# Designing a minibinder against a Pseudomonadota transmembrane protein

The target was a transmembrane protein from Pseudomonadota, possibly just one domain of it.

Target sequence: MSITRLLTIALFACAATPALAAPQDFAFAVIGHAQGSTDGAALLQKSIAETDTDNLAFVVVNGVKSPTEACDDGLYAQRREIVSHAQNGVIMSLAASDWLNCNARGQKTSTTERLTQVREQFHTGEFSLGASKLPLLRQSLTAKFRSYAENTRWEVGNVLFATINLPAANNHFLLDGGRNNEFEDRLIANRNWLQHLFAFAALKKVGAIVFFADGNLFSTPPRRSFFRTQRDGFSEIRRSFSDFSGRFPGRVLMVHGDVASGKAPPRILWTGNVGVVGVGERWLKVVVDDHLPQLFAVADADGERR

Starting binder sequence: MLREFSKEDFKKYTEEELRELLKEYAREKFIAEGFADEDDEENLEELVEDFVGYTIHDFKNALKKEKE

Predicted complex (target, then binder):
């Protein structure tokens, strides 16, 4: 019997009760990006200005440009300046539109060069952007995954938050004989990242994990060509996510950048312990409140919770 | 902050000692919680090493903030 066991048995019985009084009533926002507009700066500025009127734990920005805007250093510097002036802390969620969907006419940089540039501009450092700095932990801390600074985690209250690079559409899987080295390397990194996040959350006994991603992990590519099925680029990571989520005793929320169909106000769609909500072009406010049966609710512009 | 470990454990242990304690703790817990397969030693070792590295980094940063 070690002295360590005696110290563990020297019960701190009084430590259990104050946890019920811990404040769990907070909110965060997720800002989408323009999908077809060429004025991505104005939309981002408007969304930041609107979130600045709230006292939020943080803001996640899913992408800084529309798919039709250029991918160049001047644009990235402008967008970084906009998010850096946010009142709240800002964490970036990497979107396909940041590096894959560019106005390609006259574009000379490779996809790999653009990804490096975006990582350096938006996904570096140990703290959030914006005026209210939050400490972040990045997968790039590990030598094996040093490039994956966009995979980030942080904590507020009893909730673990994370970003994961899952680009729309189809996880950047190339269909037509293009090299899939980026897809395959990122899949290895993301499997490691998911496993770490769920294992860490279970050890810390957090009540929930919230993921931010660009693509809708649960979407499928167009089915059935006459001669072959298009490879589902999300299938492997979706399987891992669903398997880990099923083992996790708390709630799991997936917030993605993809546009929800229809005109109904966004709401979280629950299947077991997993909730899914899409942001689209605007922004969402999510309330975290222990009195809610599902812990999370989307607040709309008139303050109704869903 | 972990239930059994915190930045205060640097008062009791060297960094090397704390890393070994964290490895044993994480290995046991990840298998028990079902987030790692005991039969996939390479994956388990990678998961545990990443966890330890992240945890030590967090503890050191928390200690640095207290001094500032």
């Amino acid at each position: 019997m070690s002295i360590t066991r005696l110290l563990t048995i020297a019960l701190f019985a009084c430590a259990a009760t104050p946890a019920l009084a811990a404040p769990q009533d907070f909110a965060f926002a997720v800002i989408g990006h323009a999908q077809g507009s060429t004025d991505g700066a104005a939309l981002l500025q408007k969304s930041i200005a609107e979130t600045d009127t709230d006292n939020l734990a943080f803001v996640v920005v899913n992408g800084v440009k529309s798919p039709t805007e250029a991918c160049d250093d001047g644009l990235y510097a402008q967008r970084r300046e906009i998010v850096s002036h946010a009142q709240n802390g800002v964490i970036m969620s990497l979107a396909a539109s940041d590096w894959l969907n560019c106005n390609a006419r006259g574009q000379k940089t490779s996809t790999t060069e653009r990804l490096t540039q975006v990582r350096e501009q938006f996904h570096t450092g140990e703290f959030s952007l914006g005026a209210s700095k939050l400490p972040l932990l990045r997968q790039s801390l590990t030598a094996k995954f040093r490039s994956y600074a966009e995979n980030t985690r942080w904590e507020v209250g009893n909730v673990l938050f994370a970003t994961i690079n899952l680009p729309a559409a189809n996880n950047h899987f190339l269909l037509d004989g293009g090299r899939n080295n980026e897809f395959e390397d990122r899949l290895i990194a993301n499997r490691n990242w998911l496993q770490h996040l769920f294992a860490f959350a279970a050890l810390k006994k957090v009540g929930a994990i919230v993921f931010f991603a660009d693509g809708n992990l649960f979407s499928t590519p167009p089915r059935r060509s006459f001669f072959r099925t298009q490879r589902d680029g999300f299938s492997e990571i979706r399987r891992s996510f669903s398997d880990f989520s099923g083992r996790f005793p708390g709630r799991v929320l997936m917030v993605h950048g993809d546009v929800a169909s229809g005109k109904a106000p966004p709401r979280i769609l629950w299947t077991g312990n997993v909730g899914v909500v899409g942001v689209g072009e605007r922004w969402l406010k999510v309330v975290v409140d222990d009195h809610l049966p599902q812990l999370f609710a989307v607040a709309d512009a008139d303050g109704e919770r869903r | 902050m972990l239930r059994e470990f915190s930045k205060e454990d640097f008062k009791k242990y060297t960094e090397e000692e704390l890393r070994e304690l964290l490895k044993e703790y994480a290995r046991e817990k990840f298998i028990a919680e079902g987030f790692a397969d005991e039969d996939d030693e390479e994956n388990l070792e990678e998961l545990v090493e990443d966890f330890v590295g992240y945890t030590i980094h967090d503890f050191k940063n928390a200690l640095k903030k207290e001094k500032e």

Binding was never measured, and every structure and outcome described here is a computed prediction.

## Round 1: H57F+D58L

The prediction for H57F+D58L was that binding went up. Both positions lay in the binder's third helix. H57 had rested against the target's L141, whereas F57 settled onto the target loop formed by P135, L136 and L137, a nonpolar surface well suited to a phenyl ring. D58 had formed a salt bridge with the target's R153, and L58 instead leaned on E155 in a target strand.

The binder also moved. Its D50 took over the salt bridge to R153 and met the target's H196, while its Y54 came to lie against R153. In the binder's loop, G34 and F35 lost their backbone hydrogen bonds to the target's R247 and Q195, and F35 left F244. Better nonpolar packing along the helix may have outweighed those losses, though neither mutation could be credited alone. Both were carried forward in what became the best design so far.

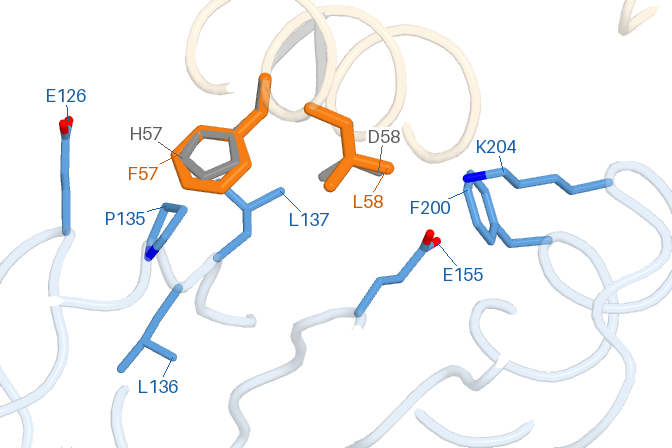
H57F+D58L near target P135, L136, L137 and E155, with the old binder laid onto the new pose, old side chains in gray, new ones in orange and target residues in blue. These views use one predicted model apiece and draw its polar contacts as dashes; some don't hold up in repeat predictions, and the text doesn't count them.

## Round 2: E33D+L47N

After E33D+L47N, the binder was predicted to hold the target more loosely than the best design so far did. E33, in the binder's second helix, had only grazed the target's K205. With the binder now in a different orientation, D33 touched the target's F244 and formed a salt bridge with R247. In the third helix, L47 had lain against Q195 and H196 of a target helix, and N47 hydrogen-bonded to both of these and to N192.

The new polar contacts did not explain the decline. One possibility was that they repaid too little of the cost of stripping water from polar groups and giving up the leucine's packing. The pair was dropped.

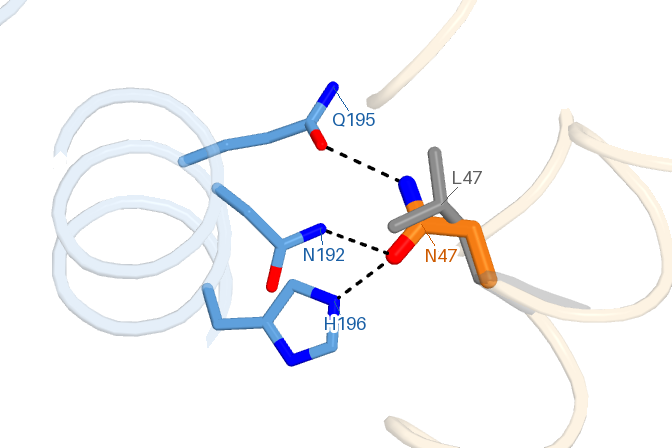
L47N beside target N192, Q195 and H196, with the old binder laid onto the new pose.

## Round 3: D50Q+Y54E

In the model, the D50Q+Y54E change seemed to hurt binding badly. Y54 had been central to the third helix's footprint, touching the target's L137, R153, E155, L160 and F200. The binder docked differently, and E54 kept only F200 and a salt bridge to R153. The neutral Q50 hydrogen-bonded to the target's N192, where D50 had paired with R153 and rested on H196.

In effect, the salt bridge had moved along the helix and a broad aromatic contact had disappeared. A carboxylate was probably a poor substitute for a ring among leucines and a phenylalanine. Neither mutation was kept.

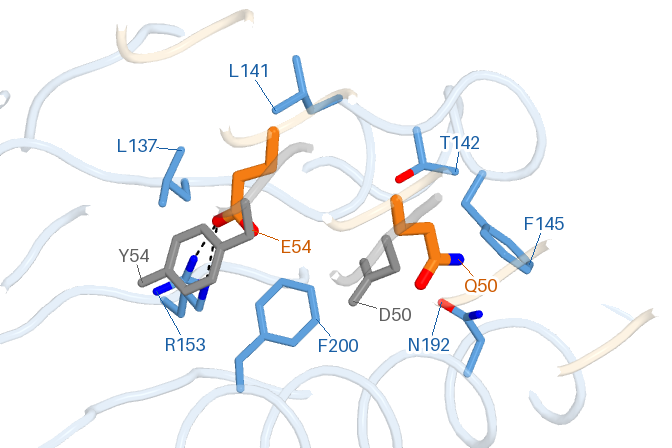
D50Q+Y54E among target residues including L137, R153, N192 and F200.

## Round 4: Y25E+F51Y

For Y25E+F51Y, the computed call was weaker binding. Y25, in the second helix, had covered part of the target's L203, but E25 found no lasting partner. In the third helix, Y51 retained the contacts of F51 with the target's F200 and L203 and also reached K204.

The binder shifted, restoring F35's contacts with the target's Q195 and F244 and bringing E46 against T142. Meanwhile, binder L47, Y54 and F57 lost target Q195, L160 and L136, respectively. Uncovering L203 was a plausible cost, as was placing a hydroxyl in a nonpolar site, but the two could not be separated. The best design so far stood.

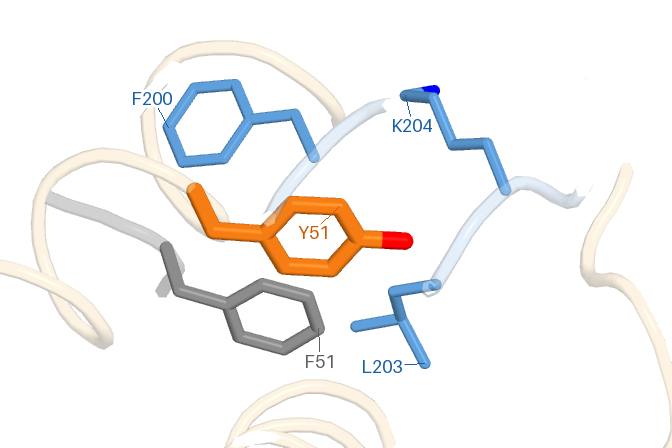
F51Y next to target F200, L203 and K204.

## Round 5: K29Q+E46Q

With K29Q+E46Q, the modelled hold on the target was far looser than that of the best design so far. K29, in the second helix, had lain against the target's L203, presumably using the hydrocarbon part of its side chain. E46, in the third helix, had formed a salt bridge with the target's K144.

Glutamine offers a shorter nonpolar stretch than lysine and lacks the charge of glutamate, so either contact could have suffered. The model could not place this variant reliably, which left its contacts unknown. It was set aside.

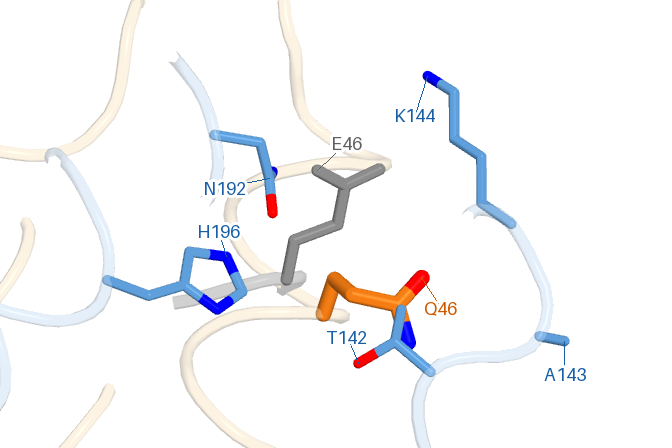
E46Q with nearby target residues T142, A143, K144, N192 and H196.

## Round 6: Y25F+Y54E

The Y25F+Y54E change appeared to do serious harm to predicted binding. F25 kept the tyrosine's contact with the target's L203 and picked up I3, T4 and L7 near the target's N-terminus. E54 again traded the broad footprint of Y54 for a salt bridge to the target's R153 and a contact with F200.

As the binder moved, its D50 lost R153 and its F57 lost P135 and L136. Gains elsewhere, including binder F5 against target L7 and binder F30 against target F200, did not compensate. Y54E had now accompanied a large drop with two different partners, making it the likelier cause. This pair was also discarded.

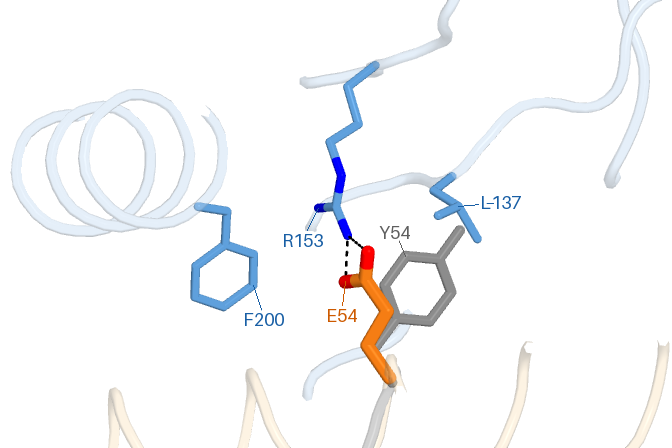
Y54E near target L137, R153 and F200, with the old binder laid onto the new pose.

## Round 7: E33D+D50S

The model's verdict on E33D+D50S was that binding fell sharply. The binder's position 33 stayed peripheral, brushing the target's A202 and L203 instead of K205. S50, short and uncharged, lost the salt bridge that D50 had made with the target's R153 and only skimmed H196.

The binder's F35 regained the target's Q195 and F244, but Y54 left L160, and F57 slid off L136 and L137 toward E126. Together with round 3, this suggested that the D50 salt bridge helped position the third helix, although D50 was never changed alone. The mutations were not retained.

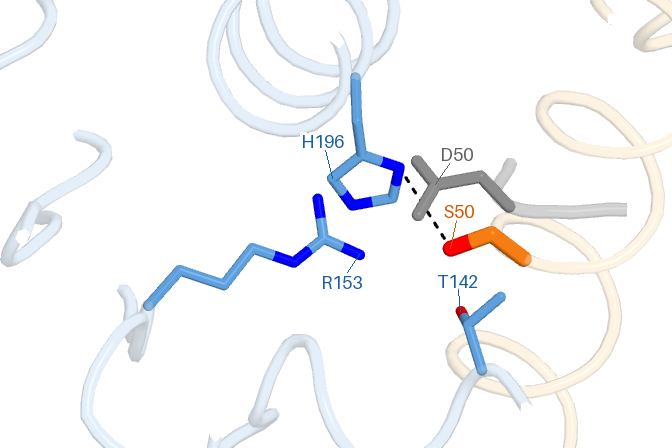
D50S with target T142, R153 and H196.

## Round 8: K29R+F57L

After K29R+F57L, the binder was expected to grip much more weakly than the best design so far. No trustworthy complex emerged, so only the earlier contacts could guide interpretation. Arginine preserved the charge of K29 but put a bulkier end group near the target's L203. Leucine kept position 57 nonpolar but lacked the flat ring that had spanned the target's P135, L136 and L137. Shape may have mattered at either site, and both were left as they had been.

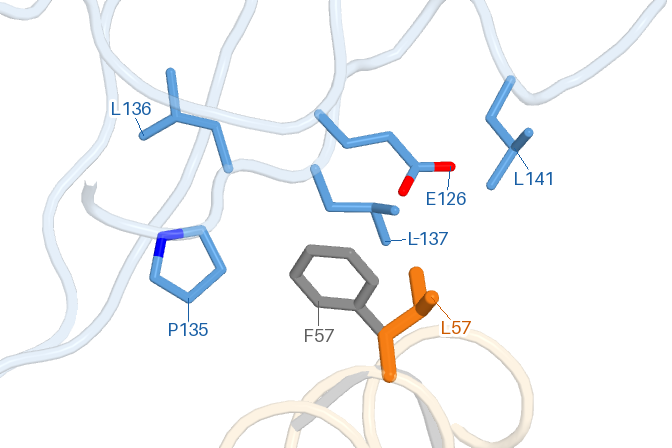
F57L by target P135, L136 and L137, with the variant laid onto the earlier design's pose.

## Round 9: E33A+F51L

The E33A+F51L change seemed, by prediction, to weaken binding greatly. A33 just reached the target's A202, much as E33 had just reached K205. L51 touched the same target residues as F51, namely F200 and L203, and a shift of the binder even gave its F35 contacts with Q195, F244 and R247.

These contacts offered no clear reason for the drop. Leucine may have filled the space beside F200 less well than an aromatic ring, but an effect of losing E33 could not be excluded. The pair went no further.

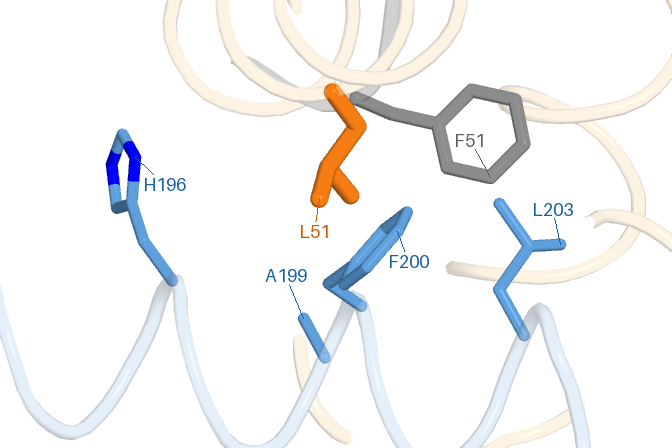
F51L facing target H196, A199, F200 and L203.

## Round 10: N43L+L47G

The computed result for N43L+L47G was a steep fall in binding. These residues sat a turn apart in the third helix, where N43 had hydrogen-bonded to the target's Q195 and L47 had rested on Q195 and H196. Leucine cannot make that side-chain hydrogen bond, while glycine offers no side chain for packing and tends to destabilize helices. Any of these effects could have contributed, but the binder's placement was too uncertain to tell. Both mutations were dropped.

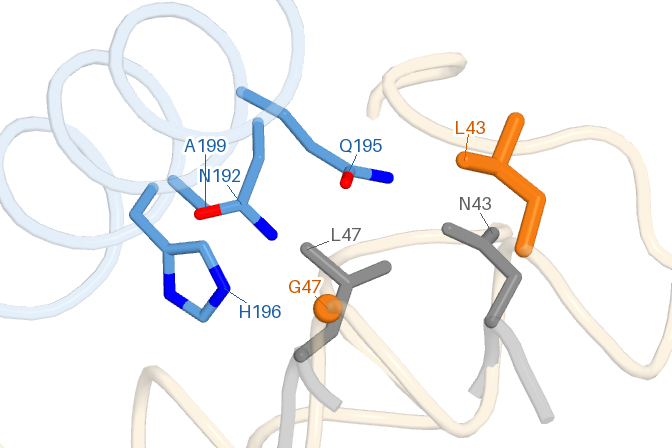
N43L+L47G near target N192, Q195, H196 and A199.

## Round 11: Y54M+F57I

Carrying Y54M+F57I, the binder held on far less tightly in the model than the best design so far did. The mutations removed both rings that had flanked the target's L137, with Y54 extending to L160 and F200, and F57 to P135 and L136. Methionine is flexible and isoleucine is branched near the backbone, so neither reproduces a broad, rigid face. The model settled on no dependable arrangement. Nonpolar character alone seemed insufficient for this patch, and the variant was set aside.

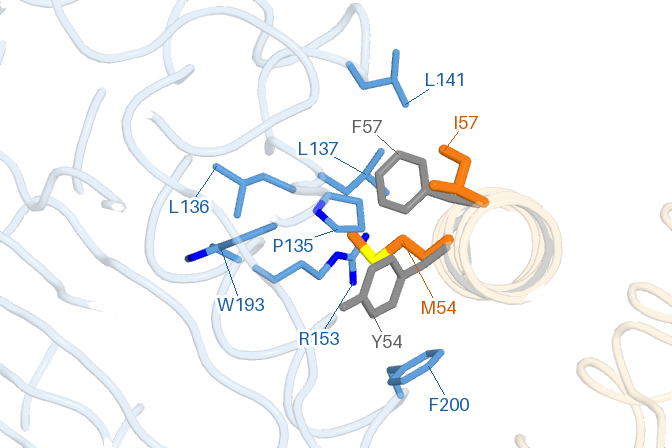
Y54M+F57I near target P135, L136, L137, R153 and F200, with the variant laid onto the earlier design's pose.

## Round 12: L47F+Y54W

The L47F+Y54W change looked very damaging to predicted binding. It enlarged two side chains on the third helix's binding face. L47 had fitted against the target's Q195 and H196, and Y54 among L137, R153, E155, L160 and F200. Extra bulk at either position might have held the helix away from the target, though without a reliable model of the complex, crowding remained a guess. Neither mutation was carried forward.

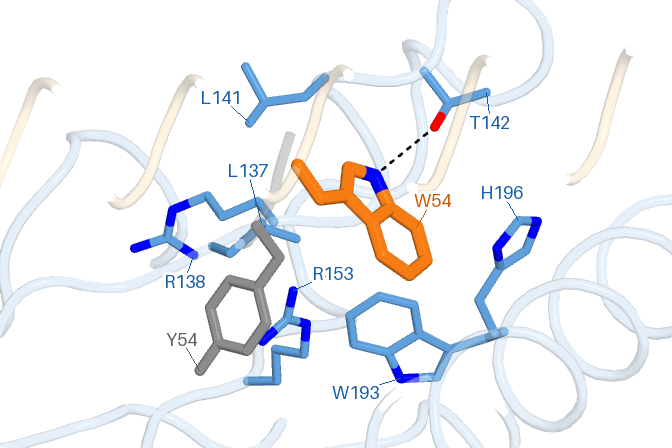
Y54W with surrounding target residues including L137, R153, W193 and H196.

## Round 13: K29R+L47R

For K29R+L47R, the forecast was much weaker binding. Arginine again replaced the lysine lying against the target's L203, and another replaced the leucine against Q195 and H196. A long, charged side chain could be hard to accommodate where a compact nonpolar one had fitted. However, the binder could not be positioned with confidence, and K29R had also been part of the large drop in round 8, so either arginine might have been responsible. The best design so far was unchanged.

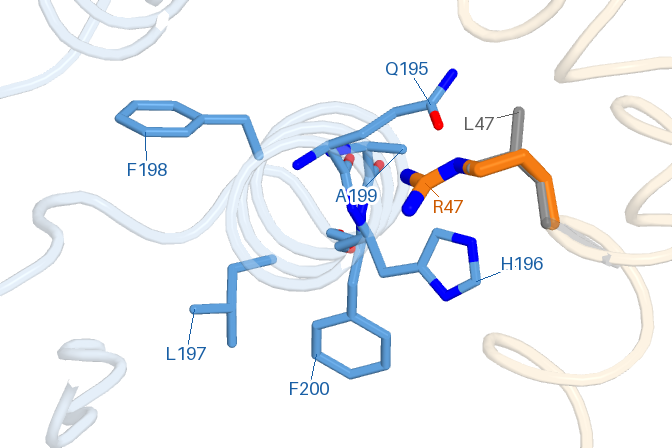
L47R beside target Q195, H196, A199 and F200, with the variant laid onto the earlier design's pose.

## Round 14: F35Y+F57M

After F35Y+F57M, the predicted grip was much looser than that of the best design so far. F35, in the binder's loop, had been touching the target's A202, and tyrosine added a hydroxyl near that nonpolar spot. Methionine removed the ring at position 57 that had covered the target's P135, L136 and L137.

The new contacts could not be determined reliably. Leucine, isoleucine and methionine at position 57 had now each accompanied this result, hinting that the ring mattered, although F35Y could also have contributed. The pair was discarded.

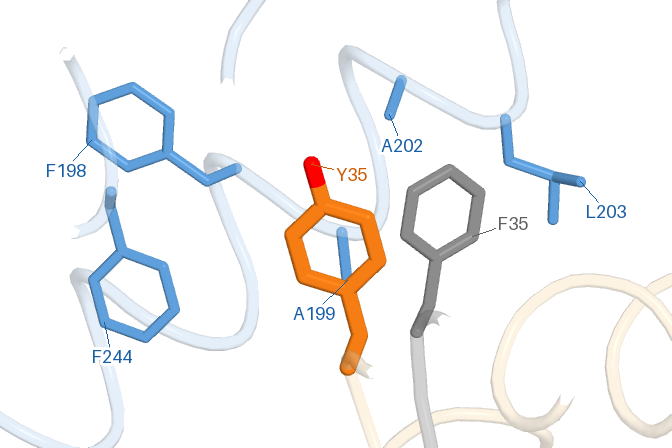
F35Y near target F198, A199, A202, L203 and F244.

## Round 15: F30Y+F35W

The F30Y+F35W change seemed to help binding in the model. In the second helix, Y30 kept the contacts of F30 with the target's A199 and L203 and added hydrogen bonds to the backbone of A199 and F200. Its hydroxyl thus had polar partners in an otherwise nonpolar patch.

Where F35 had touched A202, W35 spread across the target's F198, A199, A202, F244 and R247, and the binder's G34 regained its backbone hydrogen bond to R247. The larger indole probably let the loop recover the surface it had covered in the starting design while the third helix kept the contacts gained in round 1. The credit belonged to the pair, and both mutations were kept.

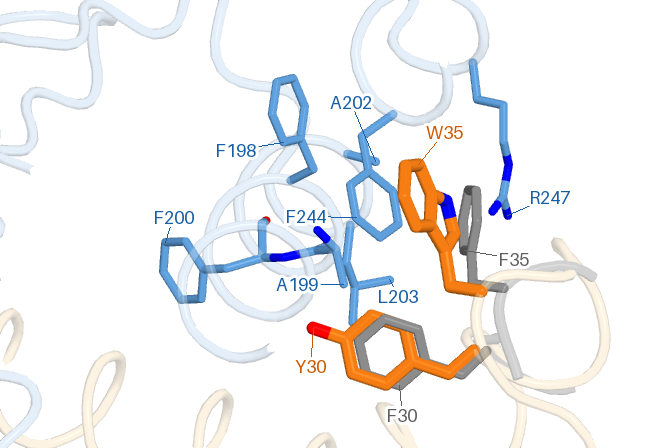
F30Y+F35W against target F198, A199, F200, A202, L203, F244 and R247.

## The final design

The best design overall came from round 15 and carried F30Y+F35W+H57F+D58L. It was predicted to bind far better than the starting design, with a confidently modelled interface.

Final binder sequence: MLREFSKEDFKKYTEEELRELLKEYAREKYIAEGWADEDDEENLEELVEDFVGYTIFLFKNALKKEKE

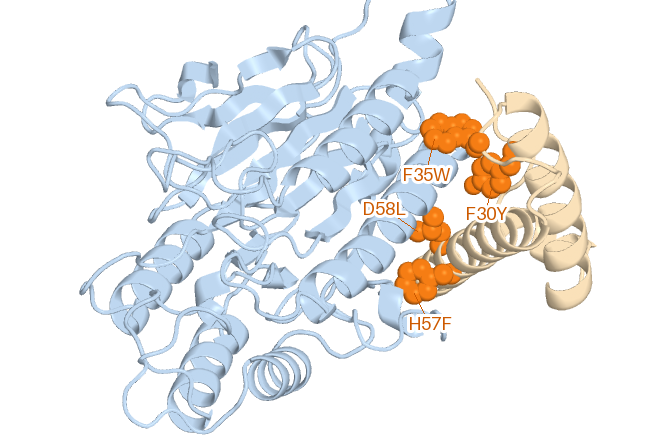
The final complex, with the target in pale blue, the binder in pale orange and the side chains that differ from the start as orange spheres.

## What this target wants from a binder

The predictions favored well-fitted aromatic side chains across neighboring nonpolar patches. Binder Y54 lay among target L137, R153, L160 and F200, while F57 covered P135 to L137, with L58 alongside against E155. Binder Y25, K29, Y30 and F51 surrounded target L203, with Y30 also hydrogen-bonding to the backbone. The large ring of binder W35 reached target F198, A202, F244 and R247. The favored design also kept a compact leucine at 47 against target Q195 and H196, and acids at 46 and 50 to pair with target K144 and R153.

Because mutations always came in pairs, each preference remained an inference. The predictions argued against giving up the rings at 51, 54 and 57, especially for an acid at 54, against neutralizing E46 or D50, and against replacing K29 or L47. Extra polar contacts or greater bulk did not guarantee a gain. The model favored added reach at position 35 and a hydroxyl with backbone partners at position 30, with the third helix's packing and salt bridges left intact.